Designing a Nanobody Against a Spirochaete Flagellar Protein

The target was a flagellar protein from Spirochaetia, or possibly one domain of it. The site considered here combined a helical surface, bearing both hydrophobic and charged side chains, with a short strand and its neighboring loops.

The target sequence was: MICVHRLNKTELYINHRIIETVESHPDTVITLTNERKYIVRESPEEIAEKIADFERKIFEKALYGRADTGS

The starting binder, a nanobody (VHH), was: QVQLQESGGGLVQPGGSLRLSCAASGFTIEDYDMYWVRQAPGEGREWVSVIIARLPFMYYADSVKGRFTIARDNVKNTLYLLMDSLKSDDTAVYYCAALERGSEITAENLHWGQGTQVTVSS

Co-folded model of the target and the binder:
């Protein structure tokens, strides 16, 4: 989940894995696979950075995290 | 059966270029988040790059940004890593990895290739 903001600054949490498109005309519109659309304050580049940071953190946890939890 | 096979590694001079390939079978790479990960001698695995399933979103570790390009060829079902301006500290075994869209990032859900050696030597 990544946190983005609607134009009125309210928080919106999006599962980036169900994002279909991200377009800027000039407002950023996120379209989900269920055809829902959200207008957000973040640029496409900011959204890309949030996705990358999330993917990196979770990936590193999968490589080094709870692999030794035994019990 | 999900299988990944890397190729294209080799010995190259500093400043040189290489293209790595990751041939996939048993799944359609367009539906997977596809990763490049490297492991330098004596170090842990380092996330290098990802291309997001179905989206034109490509992300890079700061250490390779501007020098490496991840690409996906859906016709050949093959992932590429185009490496330019190679440095000695890029020397590593490079792995591709795959995660099905919508899956949680866990050890059980990640599929790994066998790796290809890249050596950058002055």
């Amino acid at each position: 989940m990544i946190c983005v903001h609607r134009l009125n600054k309210t928080e919106l949490y999006i599962n980036h894995r169900i994002i279909e498109t991200v377009e800027s005309h000039p407002d950023t519109v996120i379209t989900l696979t269920n055809e829902r659309k959200y207008i957000v304050r973040e640029s496409p580049e900011e959204i890309a950075e949030k996705i990358a940071d999330f993917e990196r953190k979770i990936f590193e946890k999968a490589l080094y995290g709870r692999a030794d939890t035994g019990s | 059966q999900v299988q990944l096979q890397e190729s294209g590694g080799g010995l190259v001079q500093p400043g040189g270029s290489l293209r790595l390939s990751c041939a996939a079978s048993g799944f359609t790479i367009e539906d997977y988040d596809m990763y490049w990960v490297r492991q330098a001698p004596g170090e842990g695995r380092e996330w290098v790059s990802v291309i997001i399933a179905r989206l034109p979103f490509m992300y890079y570790a700061d250490s390779v940004k501007g020098r490496f390009t991840i690409a996906r060829d859906n016709v050949k079902n093959t992932l590429y890593l185009l490496m330019d301006s190679l440095k000695s500290d890029d020397t590593a075994v490079y792995y591709c990895a795959a995660l099905e869209r919508g899956s949680e990032i866990t050890a059980e859900n990640l599929h790994w290739g066998q790796g290809t050696q890249v050596t950058v030597s002055s």

Residues are numbered sequentially along each chain, not by an antibody scheme, and CDR1 to CDR3 denote the binder's variable loops. All complexes were modeled, and the binding outcomes drawn from them were predictions, not measurements. Each variant was made from the running best, initially the starting design, which had no reliable placement on the target.

Against the running best, Glu100Ser+Arg101Ala was predicted to leave binding about the same. The replacements removed two opposite charges from CDR3. Neither design settled into a dependable pose, so there were no contacts to compare, and the starting design was retained.

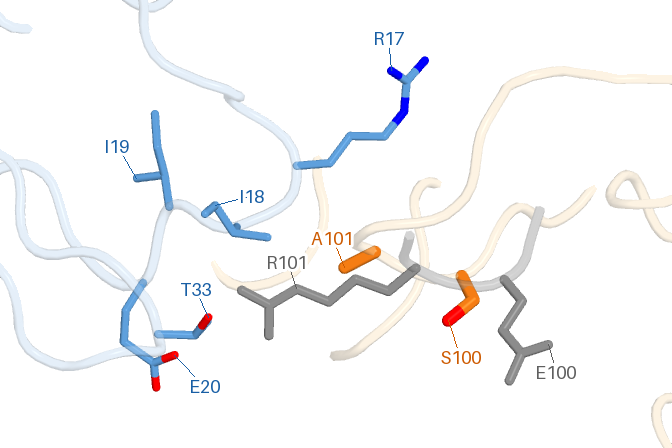
Glu100Ser+Arg101Ala is shown with target Arg17, Ile18, Ile19, Glu20 and Thr33, with old side chains in gray, new ones in orange and target residues in blue. Each close-up shows one of several predicted models, with close polar atoms joined by dashes; a bond that most other predictions lack is treated as absent in the text.

Variant Asp33Gln+Ile105Val behaved in the model as an improved binder. A credible pose emerged, with Gln33 of CDR1 against target Arg17 and Val105 of CDR3 against target Ile58 and Phe59. The longer, neutral glutamine may have lain better along the arginine, and the smaller valine may have fitted the hydrophobic helix face more easily. Their contributions could not be separated, and both were carried forward.

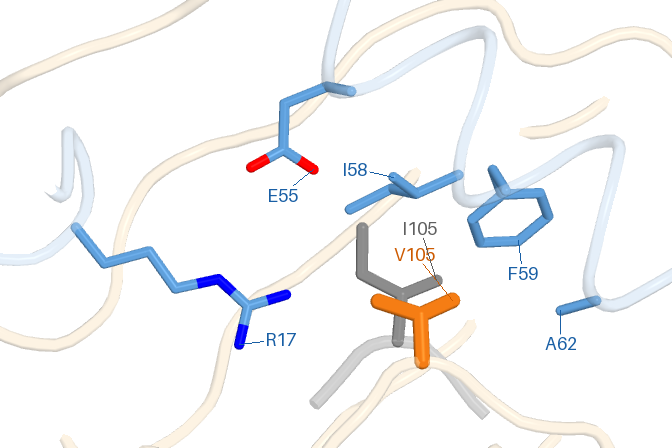
Ile105Val is shown with target Arg17, Glu55, Ile58, Phe59 and Ala62.

With Tyr59Trp+Ser103Ala, the binder's affinity was expected to fall. Tyr59 of CDR2 had rested on target Ala48, Ile51 and Ala52, while Ser103 of CDR3 had made a backbone hydrogen bond to target Arg17. The variant could not be placed reliably and was dropped. Since alanine retains the backbone groups, crowding by tryptophan was a plausible, though unisolated, cause.

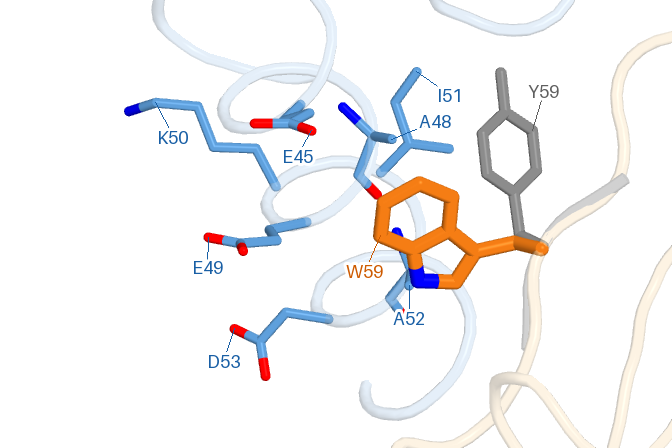
Tyr59Trp is laid onto the earlier design's pose, near target Ala48, Ile51 and Ala52.

Compared with the running best, Val50Tyr+Glu108Trp was predicted to give a poorer binder. Val50 of CDR2 had touched target Glu55, whereas Glu108 of CDR3 had no consistent partner. No dependable pose remained, and the pair was discarded. Tyrosine may have been too large for the valine's space, although the tryptophan could also have contributed.

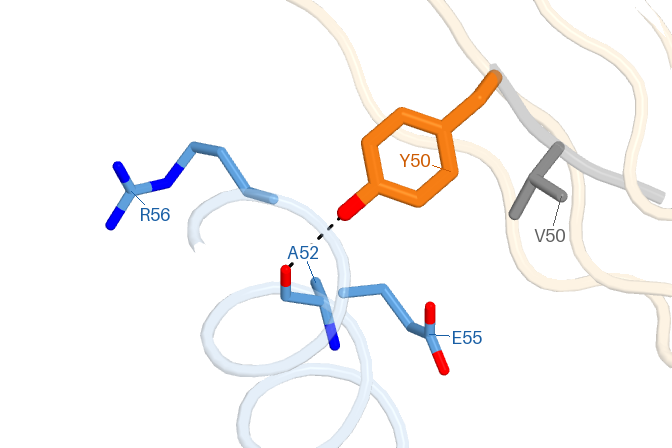
Val50Tyr is shown with target Ala52, Glu55 and Arg56.

Variant Val105Ile+Ala107Pro was modeled as a compromised binder. In CDR3, Val105 had met target Ile58 and Phe59, and Ala107 had met target Arg66. Afterward the placement was uncertain. The restored isoleucine may have crowded the helix, or proline may have restricted the loop's shape. Neither was kept.

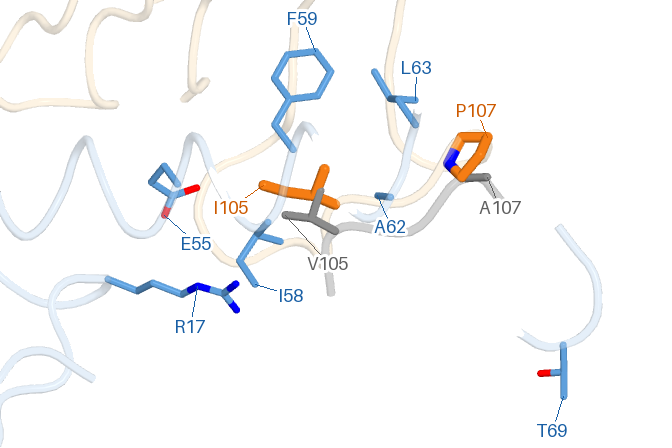
Val105Ile+Ala107Pro is shown with target residues including Ile58, Phe59, Ala62 and Leu63.

When the binder carried Ile52Thr+Val105Ile, its predicted affinity fell sharply. Ile52 of CDR2 had only grazed target His16, Arg17 and Glu55, while Val105 had lain against target Ile58 and Phe59. Like every design with Ile105, this one lacked a trustworthy pose, and it was rejected. That pattern suggested a preference for valine, but the smaller, polar threonine may have shared responsibility.

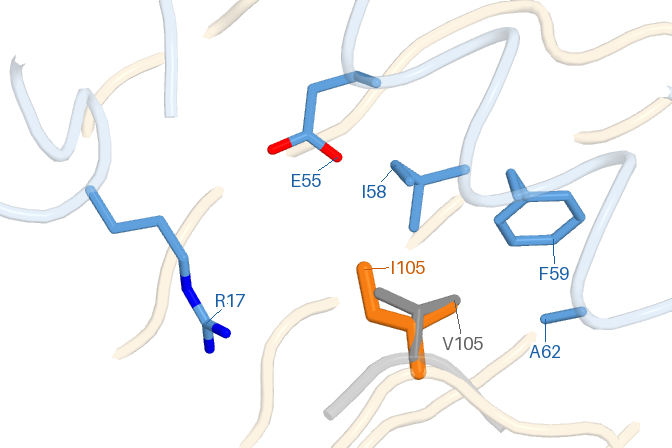
Val105Ile is shown with target Arg17, Glu55, Ile58, Phe59 and Ala62.

Against the running best, Tyr59Val+Thr106Ile was predicted to weaken binding. Tyr59 had covered target Ala48, Ile51 and Ala52, and Thr106 of CDR3 had just brushed target Ala62. The variant had no secure placement and was set aside. Valine probably could not span the patch covered by an aromatic ring, though its effect was not tested alone.

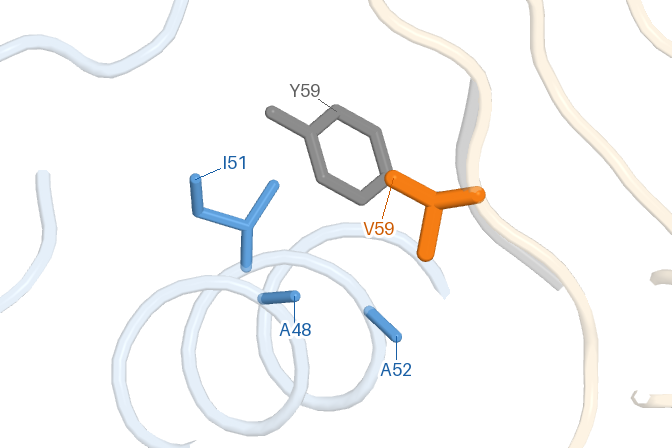
Tyr59Val is laid onto the earlier design's pose, with target Ala48, Ile51 and Ala52.

Variant Gln33Asp+Arg101Ala behaved as a weaker binder in the calculation. Gln33 had lain against target Arg17, Arg101 had made no lasting contact, and replacing them left the pose unresolved. Aspartate might seem a natural partner for arginine, yet no design with Asp33 was placed convincingly. Its reach may have been too short, or the loss of binder Arg101 may have mattered indirectly. The running best stood.

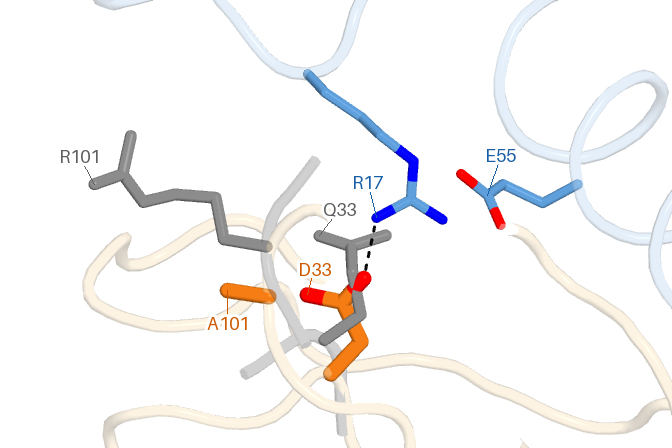
Gln33Asp+Arg101Ala is shown with target Arg17 and Glu55.

With Leu55Trp, affinity for the target was computed to drop. Leu55 of CDR2 had leaned on target Glu20, in the strand, and the tryptophan variant found no reliable pose. The large, rigid indole ring probably fitted poorly there, and leucine was retained.

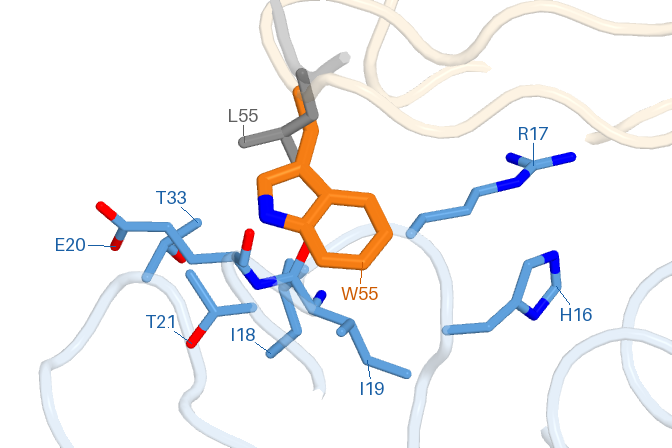
Leu55Trp is laid onto the earlier design's pose, near target Ile18, Glu20 and Thr33.

Relative to the running best, Leu55Ile+Tyr59Lys was predicted to leave a poorer binder. The contacts of Leu55 with target Glu20, and of Tyr59 with target Ala48, Ile51 and Ala52, gave way to an uncertain placement. Lysine's charge may have been unwelcome on that nonpolar patch, and isoleucine's branching near the backbone may have disturbed CDR2. Both were dropped.

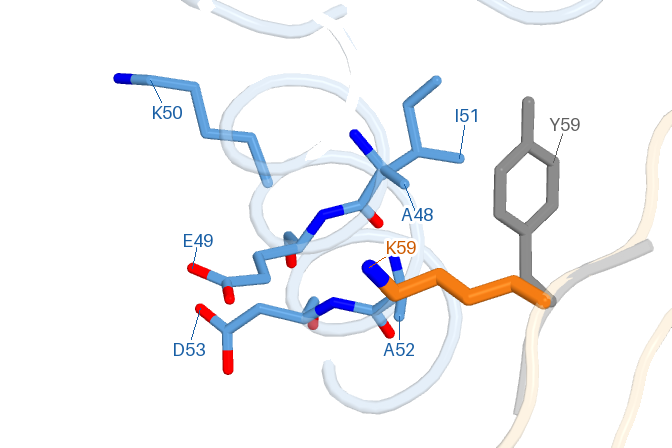
Tyr59Lys is laid onto the earlier design's pose, with target Ala48 through Asp53.

Variant Tyr35Asn+Glu108Ser emerged from the modeling as a compromised binder. Tyr35 of CDR1 had pressed against target Phe59, while Glu108 had no regular contact. The variant lacked a dependable pose and was not kept. Loss of the contact between two aromatic rings seemed the likelier cause.

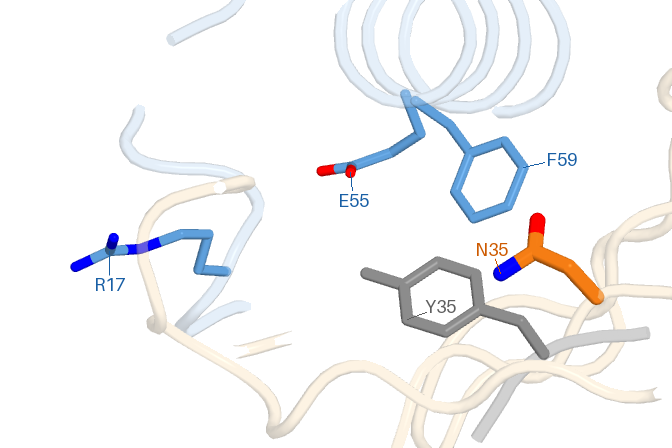
Tyr35Asn is shown with target Arg17, Glu55 and Phe59.

When the binder carried Ile52Asp, its affinity was predicted to fall. Isoleucine had touched target His16, Arg17 and Glu55 only lightly, yet with aspartate the binder could not be positioned confidently. A carboxylate may have been repelled by target Glu55 or been costly to withdraw from water. Ile52 stayed.

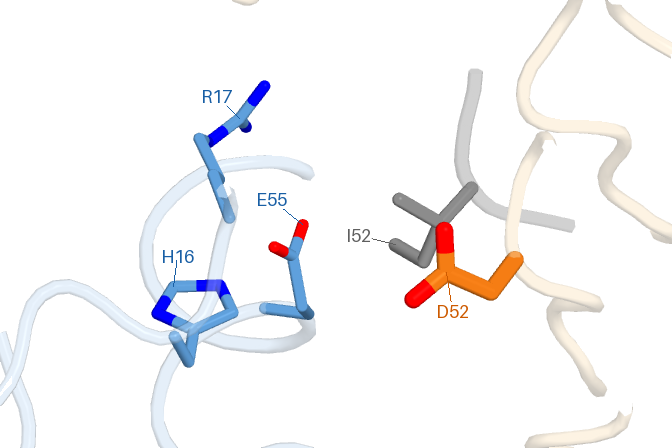
Ile52Asp is shown with target His16, Arg17 and Glu55.

Against the running best, Glu108His was predicted to leave binding essentially unchanged. Neither glutamate nor histidine made a persistent contact with the target, which probably explained the tolerance. The replacement was not carried forward.

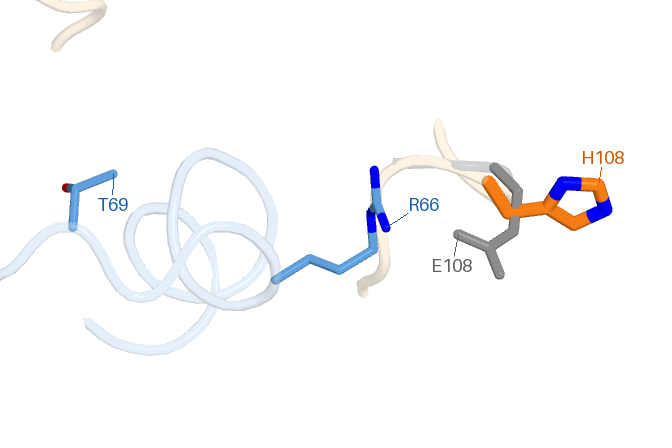
Glu108His is shown with target Arg66 and Thr69.

Variant Tyr35Phe behaved in the model as a poorer binder. Tyr35 had contacted target Phe59, and although phenylalanine preserved the ring, the pose became unreliable. The hydroxyl group therefore appeared to matter, for a reason the contacts did not reveal. Tyrosine was retained.

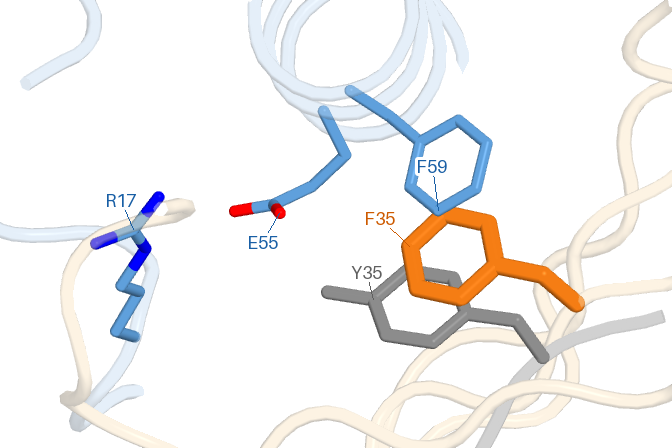
Tyr35Phe is shown with target Arg17, Glu55 and Phe59.

With Phe57Trp, the binder's affinity was expected to rise. Phe57 of CDR2 had lain along target Ile19, Glu20 and Thr21. Tryptophan kept those contacts and added a hydrogen bond to the backbone of target Ile19. Its indole NH is a donor that phenylalanine lacks, which probably accounted for the gain. This variant became the running best.

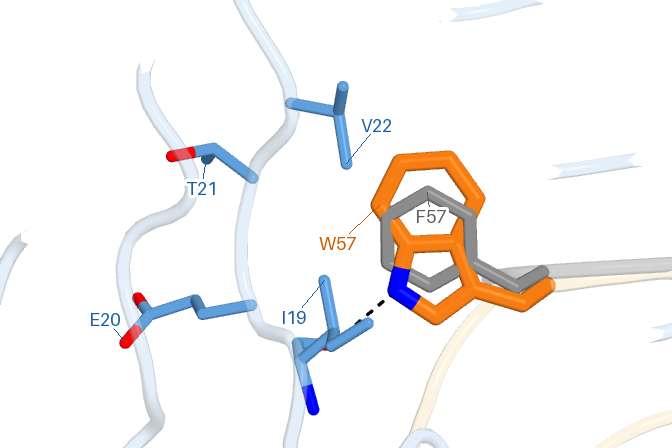
Phe57Trp is shown with target Ile19, Glu20, Thr21 and Val22.

Against that running best, Gly102Asp was predicted to give a better binder. Neither residue at this CDR3 position contacted the target consistently, but neighboring Arg101 gained a backbone hydrogen bond to target Arg17. Aspartate is less flexible than glycine and may have helped by holding the loop in a suitable shape. It was carried forward.

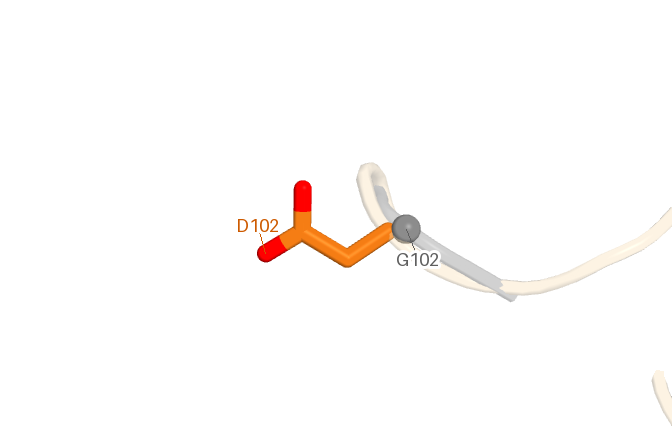
Gly102Asp is shown with no target residue close enough to be drawn.

Variant Tyr35Asn was modeled as a severely compromised binder. The contact of Tyr35 with target Phe59 gave way to an unresolved pose, and the variant was rejected. Made alone this time, the replacement supported the inference that a short amide could not substitute for the tyrosine side chain.

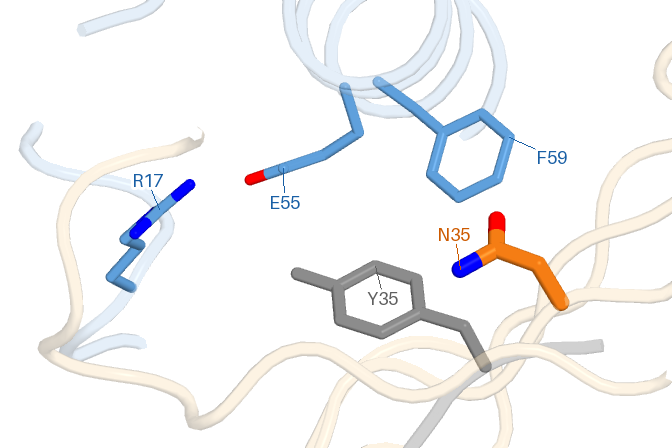
Tyr35Asn is shown beside target Arg17, Glu55 and Phe59.

The best design overall carried Asp33Gln+Phe57Trp+Gly102Asp+Ile105Val. It was predicted to bind far better than the start, although confidence in its modeled interface was only moderate.

Its sequence was: QVQLQESGGGLVQPGGSLRLSCAASGFTIEDYQMYWVRQAPGEGREWVSVIIARLPWMYYADSVKGRFTIARDNVKNTLYLLMDSLKSDDTAVYYCAALERDSEVTAENLHWGQGTQVTVSS

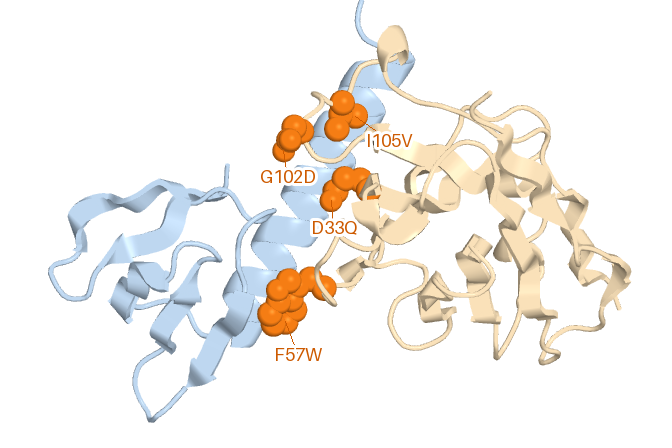
The whole final complex is shown with the target in pale blue, the binder in pale orange and the side chains that differ from the start as orange spheres.

On the target's helical surface, the predictions favored aromatic and aliphatic partners. Target Phe59 was surrounded by binder Tyr35, Val105 and Leu110, together with framework residues Val37, Trp47 and Trp112. Tyrosine was preferred at binder position 35 over both phenylalanine and asparagine. Paired replacements suggested, less firmly, keeping compact valines at positions 50 and 105, and Tyr59 over target Ala48, Ile51 and Ala52. Leu110 and the framework contacts, including a backbone hydrogen bond from binder Arg45 to target Tyr64, were never varied.

Along the strand and loops, the predictions favored a hydrogen-bonding aromatic, binder Trp57, across target Ile19 to Val22, with binder Leu55 finally resting on target Ile18 and Thr33. Target Arg17 was best served by contact with binder Gln33 and Ile52 and by backbone hydrogen bonds from Arg101 and Ser103, apparently assisted by Asp102. Binder position 108 tolerated histidine. The predictions argued against tryptophan at 55, aspartate at 52 and loss of the hydroxyl at 35, and more tentatively against aspartate at 33, added bulk at 50 or 105, and replacement of Tyr59.